The target is a tetratricopeptide repeat protein from Planktotalea sp.

Target sequence: MMKGGAFKKDTVKAVDLFDQASKAGEVRACYNLGSIFALGSGEVEMDRKRAGLEFKAAAGLGYVPAMTALSKLAESADPVDHGSAADWYEKGHETGDVVGTTNLAHAYVKGRGRSVSWVRARVLYTEAAARGYFRAFNDLGVMHEEGYGVHIDLLTAYSFYLQAVKGDYPKAGKNLAQLIIKAHFTWMLKHAALDYCIWAARNAPDEERADF

Starting minibinder sequence: MSPREQMAELIEQIKTVLAEVTKISDEDDDDDDDDDDDDDKRRFSRRILRLVEKIIPLLKQLKEVFKEYLSQ

A model of the two together, with the target as the first chain:
Amino acid sequence: MMKGGAFKKDTVKAVDLFDQASKAGEVRACYNLGSIFALGSGEVEMDRKRAGLEFKAAAGLGYVPAMTALSKLAESADPVDHGSAADWYEKGHETGDVVGTTNLAHAYVKGRGRSVSWVRARVLYTEAAARGYFRAFNDLGVMHEEGYGVHIDLLTAYSFYLQAVKGDYPKAGKNLAQLIIKAHFTWMLKHAALDYCIWAARNAPDEERADF
Amino acid sequence: MSPREQMAELIEQIKTVLAEVTKISDEDDDDDDDDDDDDDKRRFSRRILRLVEKIIPLLKQLKEVFKEYLSQ
């Protein structure tokens, strides 16, 4: 963020310098200029159209942060431009960016800019997780807990949530704790029913009493 | 204390710990934030793991009390 608070024209001078560098093809200058126009800064008013052009120039030169910025710009549109957001997620993914990969997977889960595909989402989350993006482990956990594109497998979901927390993604902690509690209650109910059936088979055949 | 009363108390303890885990998880809820707070995330994750370690024995105790309740 440009330093503001003085009445000096520091932001205007910075824009002018970045504009000169941007026209000379400097990728960081394109990105910085886009960032200034995306939100506005000091005396410089927001200009989302200009921000998009500068970010596209940087992205065209392979600058991954600009692809992320373009996806955020599409998400902030009114109405939200899910198609463009997903397109930029995919371009980020093609560069090997795990944030792009995970956001593209989420787009397939929600059907945002892409048709719903839990299979494609699972593949993308698995790729991101293999690269150490621990948020992707939480997302895989959810898929296995809810059975999105896979059979429900609570042990696998548990393993994924635990890996997410151990990998310093503490947001998975709620999912981990809730799953542990859910699994214990499910186990208790199944064993209580089985124990009752065993008791009934041993003690009820001579009488019609069903209660303890 | 009766098994029913013991189960109610254990359930309340589990709910309290779950509420604390949820609070910590929700404090780190901004997925698009900077990752400059890696030390905070590590601290939150360690707190969560300790809380989960508290939940497990409470669930084991609840299971044992539940078995006792059913045997009545």

Every structure and outcome here is a computed prediction, and no affinity has been measured.

Q: Round 1 makes three substitutions in the binder: Lys41→Leu, Ile48→Tyr and Leu62→Val, all in helix 2. Lys41 touches target Pro170, Ile48 lies against target Val165, Pro170 and Gly173, and Leu62 meets target Phe185 and Met188. What happens?

A: The variant is expected to be a much weaker binder, so the starting design remains the current lead. It cannot be placed reliably on the target. Tyrosine may be too bulky for the space beside Gly173, but any of the three could be responsible.

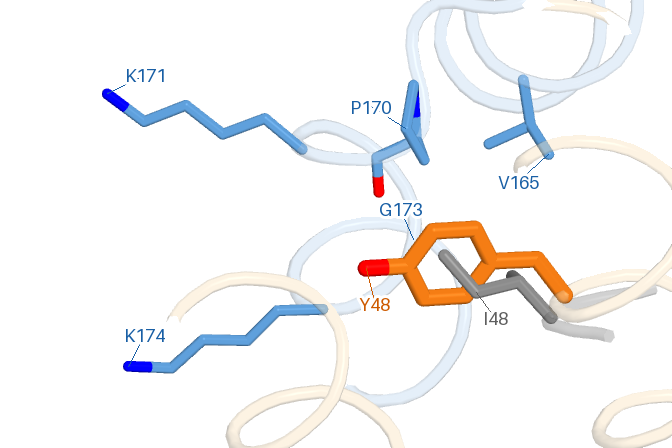
Ile48→Tyr, overlaid on the earlier pose, with the old side chain gray, the new one orange and target residues, including Val165, Pro170 and Gly173, blue. The close-ups each come from a single predicted structure, whose polar contacts are dashed; the text counts only contacts that most of the models share.

Q: The binder's loop residue Asp29 grazes target Lys171. What does Asp29→Lys do in round 2?

A: A weaker binder is expected, and the substitution is dropped. Its position on the target is uncertain. Putting a positive charge in place of a negative one near Lys171 plausibly introduces repulsion.

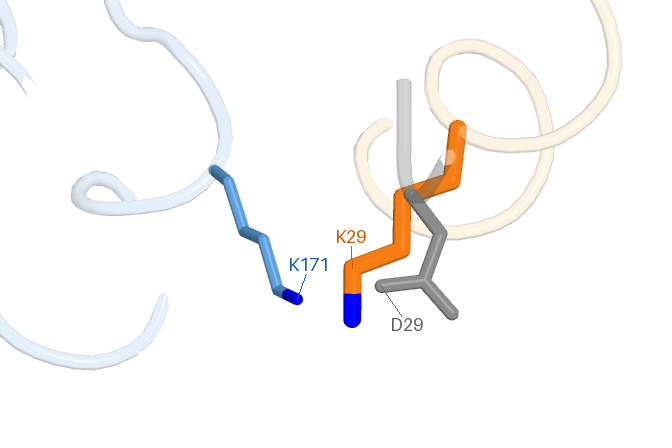
Asp29→Lys, overlaid on the earlier pose, near target Lys171.

Q: Round 3 tries Lys67→Leu, late in helix 2, where the lysine rests on target Trp187. How does leucine compare?

A: This design is expected to be a stronger binder and becomes the current lead. Leu67 keeps the Trp187 contact and adds target His191. A nonpolar side chain probably suits these ring faces better than a flexible, charged one.

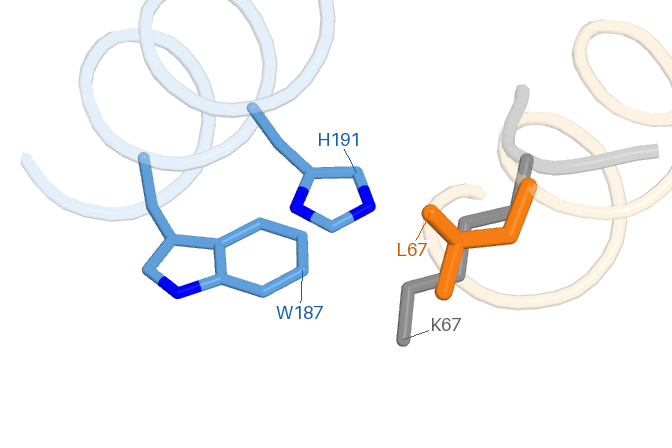
Lys67→Leu beside target Trp187 and His191.

Q: Leu59, in binder helix 2, sits against target Ile180, Ile181 and His184. What follows from Leu59→Gly in round 4?

A: The prediction is a weaker binder, so the current lead stands. No dependable placement emerges. Glycine has no side chain to cover the isoleucines and tends to loosen helices, and presumably nothing in this variant compensates.

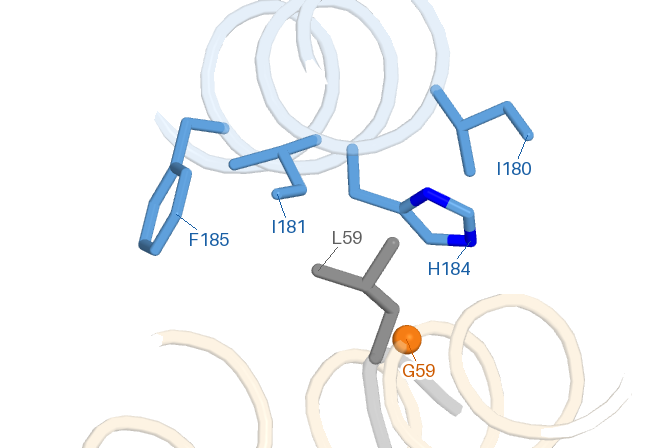
Leu59→Gly opposite target Ile180, Ile181, His184 and Phe185.

Q: Round 5 combines Asp32→Pro, Leu59→Gly and Lys63→Arg. Loop residue Asp32 has no lasting target contact, Leu59 sits as just described, and Lys63 in helix 2 touches target Trp187. What is the net effect?

A: Together they are expected to give a stronger binder, and all three enter the current lead. Pro32 makes no regular contact, and Gly59 only brushes target His184. Arg63, however, spans target His184, Trp187 and Met188, while binder Ile55 gains target Ala177. Since Gly59 alone is unfavorable, its companions apparently offset it, though this round cannot separate their contributions.

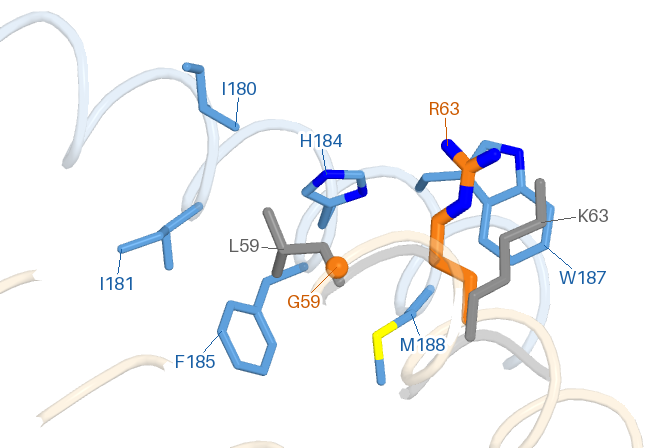
Lys63→Arg and Leu59→Gly with target Ile180, Ile181, His184, Trp187 and Met188.

Q: Ile56 in binder helix 2 leans on target Ile180. How does Ile56→Thr fare in round 6?

A: It is expected to make a stronger binder, and Thr56 is carried forward. The smaller, more polar threonine only skims target Ile180 and His184, so the contacts do not explain the gain.

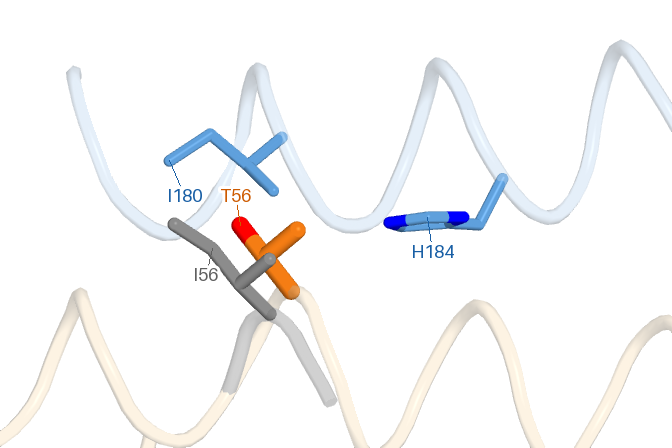
Ile56→Thr near target Ile180 and His184.

Q: Round 7 brings Arg43→Glu, at a helix 2 position with no persistent contact with the target. What would you predict?

A: The result is expected to be a much weaker binder, and Arg43 stays. Glu43 does not engage the target either, yet the binder sits differently. One possibility is that another negative charge so near the binder's aspartate-rich loop disturbs its own structure.

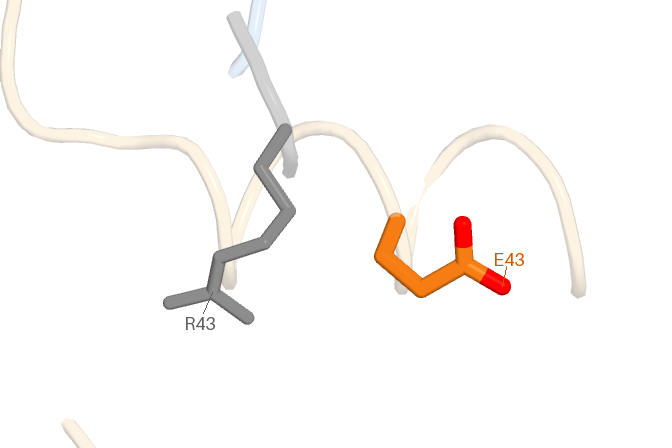
Arg43→Glu, with the old binder overlaid on the new pose and no target residue close enough to draw.

Q: Binder Arg63 lies across target His184, Trp187 and Met188. What does Arg63→Lys do in round 8?

A: Lysine is expected to yield a weaker binder, so arginine is retained. Lys63 reaches His184 and Trp187 but misses Met188. Both residues are positive, which suggests that arginine's length and flat, hydrogen-bonding end matter beyond charge.

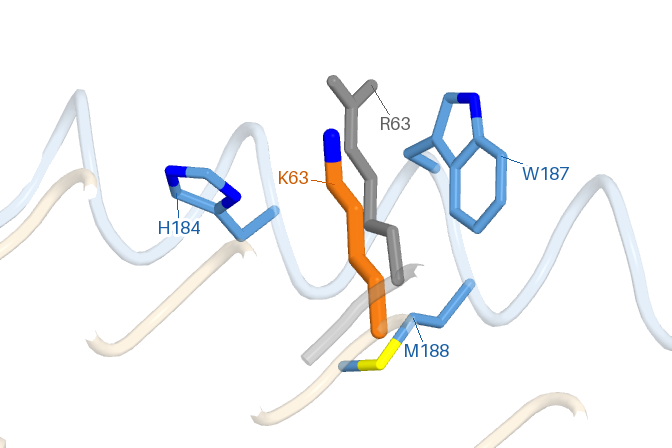
Arg63→Lys against target His184, Trp187 and Met188.

Q: In round 9 the substitution is Leu49→Phe, where helix 2 meets target Val165 and Lys166. How does the ring compare?

A: A much weaker binder is predicted, and the current lead keeps Leu49. The variant has no trustworthy placement. Both side chains are hydrophobic, so the likely problem is the size and rigidity of phenylalanine.

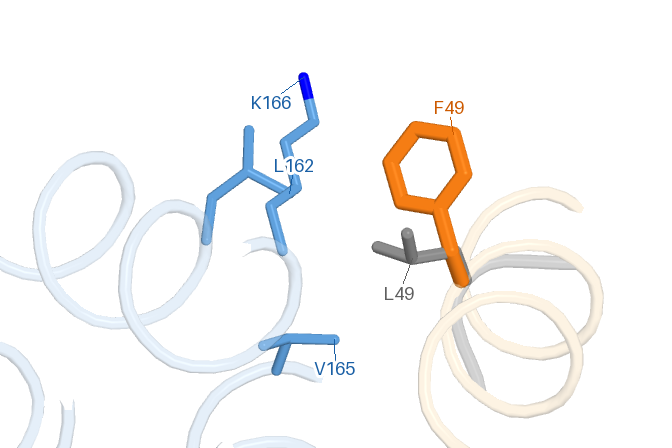
Leu49→Phe beside target Leu162, Val165 and Lys166.

Q: Round 10 alters the binder's loop with Asp28→Phe, Asp30→Glu and Asp37→Ser. Asp28 touches target Pro170, Asp30 touches target Lys171, and Asp37 has no regular partner on the target. What results?

A: The variant is expected to bind about as well as the current lead and is not adopted. Phe28 spreads over target Tyr169, Pro170 and Lys171. Glu30 keeps Lys171 and hydrogen-bonds to Tyr169, while Ser37 remains unengaged. Extra contacts may gain little if a mobile loop must be held still to make them.

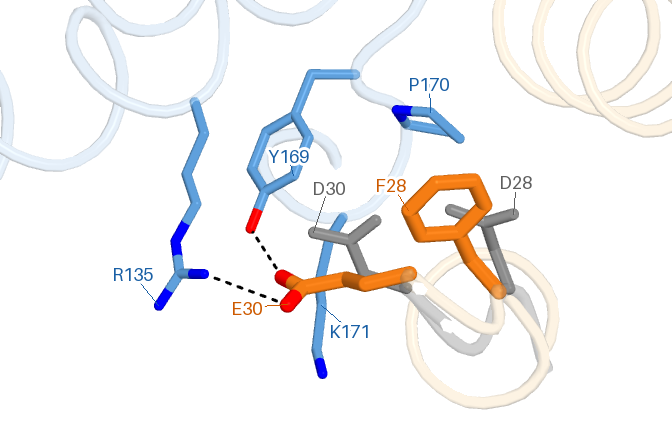
Asp28→Phe and Asp30→Glu with target Arg135, Tyr169, Pro170 and Lys171.

Q: Round 11 joins Val21→Trp, Asp30→Gln and Arg63→Ile. Val21 in helix 1 faces target Gly173 and Ala177, Asp30 meets target Lys171, and Arg63 covers target His184, Trp187 and Met188. Where does this leave the design?

A: It is expected to be a far weaker binder and is set aside, with no reliable bound arrangement to inspect. Tryptophan may not fit where the helices approach closely, and isoleucine lacks arginine's reach, but no single substitution can be blamed.

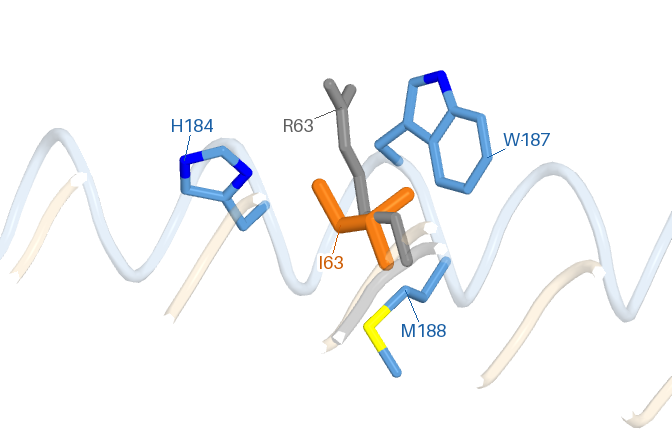
Arg63→Ile, overlaid on the earlier pose, with target His184, Trp187 and Met188.

Q: What of Thr16→Glu, Asp28→Phe and Phe44→Ala in round 12? Thr16 in helix 1 has no sustained target contact, while Asp28 in the loop and Phe44 in helix 2 both touch target Pro170.

A: The combination is expected to be a stronger binder and takes over as the current lead. Phe28 and Ala44 both contact Pro170, Glu16 stays out of the interface, and binder Asp30 gains a hydrogen bond to target Tyr169. Phe28 brings no net gain with its round 10 companions, so perhaps removing the ring at 44 helps the loop settle here. Credit still belongs to the group.

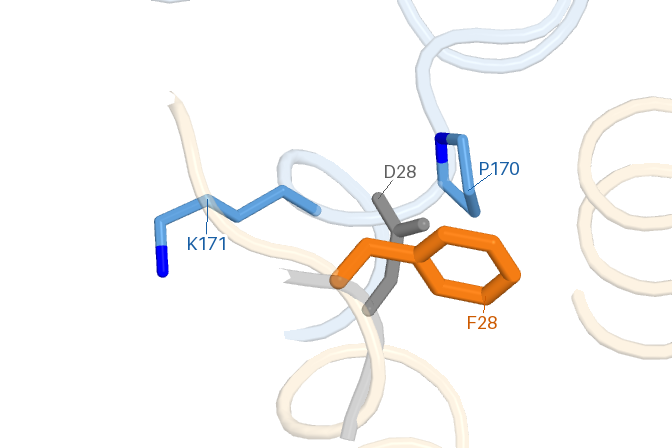
Asp28→Phe next to target Pro170 and Lys171.

Q: Round 13 makes Asp30→Glu, Asp38→Pro and Lys60→Phe. Asp30 now touches target Arg135 and Lys171 besides bonding to Tyr169. In helix 2, Asp38 has no stable target contact, and Lys60 just reaches target His184. What is the outcome?

A: Predicted binding is essentially unchanged, and none is kept. Glu30 retains Lys171 and makes a backbone hydrogen bond with Arg135, while Pro38 remains unengaged. Phe60 settles on His184, but binder Arg63 loses target Met188. Gains and losses may cancel.

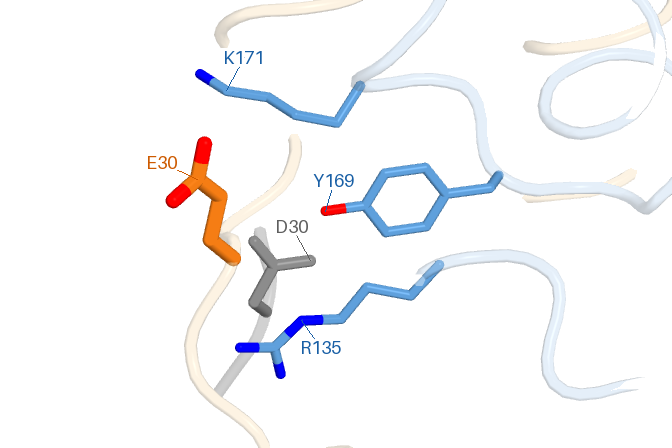
Asp30→Glu among target Arg135, Tyr169 and Lys171.

Q: Round 14 takes Asp30→Glu alone, starting from the same contacts with target Arg135, Tyr169 and Lys171. What does the longer side chain do?

A: Neither a stronger nor a weaker binder is expected, so Asp30 remains. Glu30 keeps only Lys171, which suggests that the hydrogen bond to Tyr169 contributes little by itself.

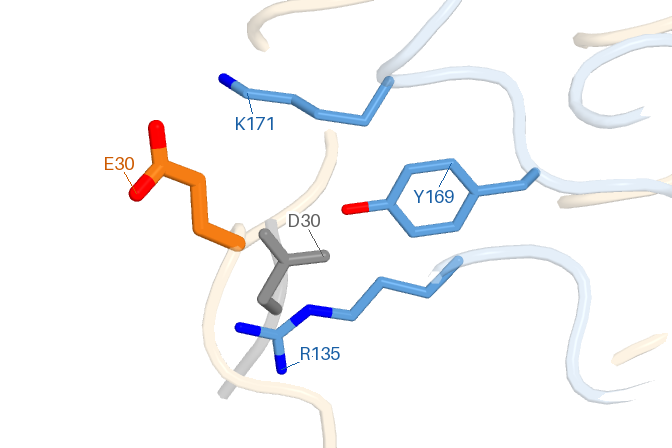
The single substitution Asp30→Glu with target Arg135, Tyr169 and Lys171.

Q: Glu9, in binder helix 1, has no consistent contact with the target. How does Glu9→Asp turn out in round 15?

A: An equally strong binder, roughly, is expected, and the current lead holds. Asp9 preserves the charge and also stays clear of the target. A salt bridge appears between binder Asp30 and target Lys171, without evident benefit.

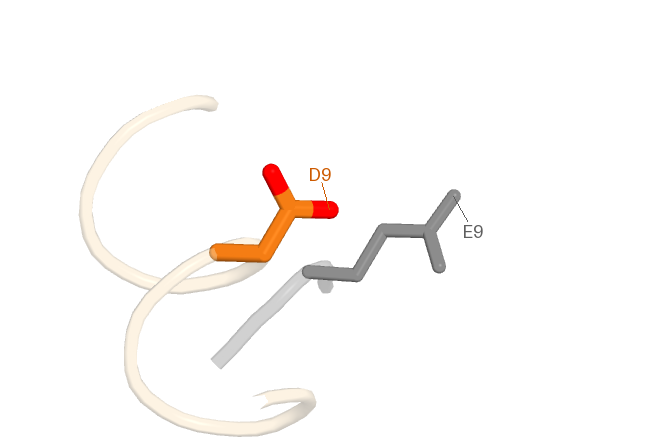
Glu9→Asp, with no target residue near enough to draw.

Q: Round 16 changes helix 2 with Arg42→Tyr, Val52→Phe and Leu62→Asp. Arg42 touches target Asp168, Val52 meets target Leu176 and Ala177, and Leu62 rests on target Phe185 and Met188. What do you expect?

A: This variant is expected to be a much weaker binder and is discarded. Tyr42 keeps Asp168 and Phe52 adds target Ile180, but Asp62 loses its hold on the target. The binder shifts: its Ile14, Leu18 and Asp26 gain target His184, Ala177 and Lys174 respectively, the last through a salt bridge. Meanwhile Leu18 leaves target Gln178, and binder Ile55 leaves Ala177 and Ile180. A charge facing a hydrophobic patch is a plausible cause, as is crowding by Phe52.

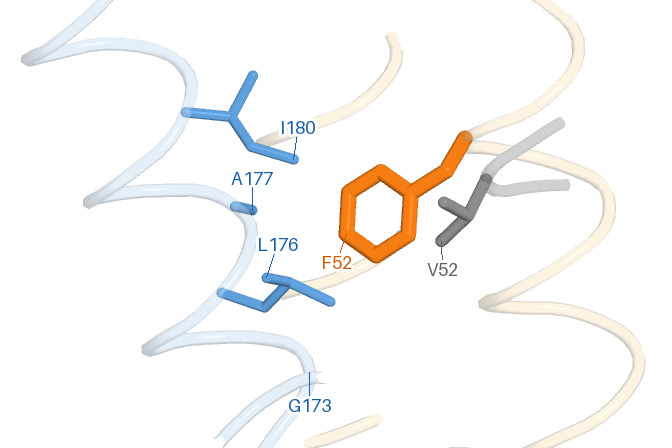
Val52→Phe facing target Gly173, Leu176, Ala177 and Ile180.

Q: Round 17 tests Lys60→Phe by itself, where the lysine lightly contacts target His184. How does it compare?

A: It is expected to bind much as before and is not carried forward. As in round 13, Phe60 lies on His184 while binder Arg63 loses target Met188, so the ring seems to trade one contact for another. That loss alone therefore may not explain round 8.

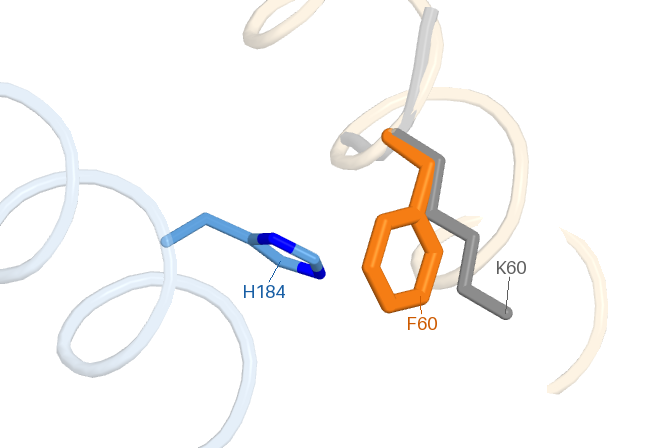
Lys60→Phe beside target His184.

The best design overall is the one from round 12, carrying Thr16→Glu, Asp28→Phe, Asp32→Pro, Phe44→Ala, Ile56→Thr, Leu59→Gly, Lys63→Arg and Lys67→Leu. It is expected to be a much stronger binder than the start, and its interface is modelled with confidence.

Final sequence: MSPREQMAELIEQIKEVLAEVTKISDEFDDDPDDDDDDDDKRRASRRILRLVEKITPLGKQLREVFLEYLSQ

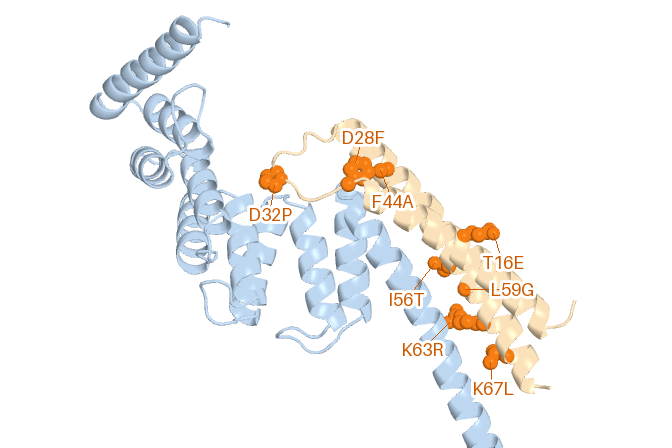
The final complex, with the target pale blue, the binder pale orange and side chains that differ from the start as orange spheres.

Against this target, the predictions favor two helices presenting medium-sized hydrophobic side chains. Binder Ile14, Leu18, Val21, Ile48, Leu49, Val52 and Ile55 cover the target from Val165 to Ile181, while binder Ser25 and Ser45 hydrogen-bond to its backbone. Farther along, binder Leu62 and Phe66 meet the surface around target Met188. Leucine is preferred to lysine at binder position 67, against target Trp187 and His191. Arginine is preferred at 63, where in the final model it hydrogen-bonds to target His184 and lies on Trp187 and Met188.

Small residues can also serve the binder: threonine is favored at 56, while Gly59 and Ala44, like the larger Phe28, are supported only in combinations. Extra loop contacts do not reliably help. The predictions disfavor phenylalanine at 49 and charge reversals at 29 and 43. Less certainly, because the substitutions come in groups, they also argue against large rings at 21, 48 and 52 and a negative charge at 62.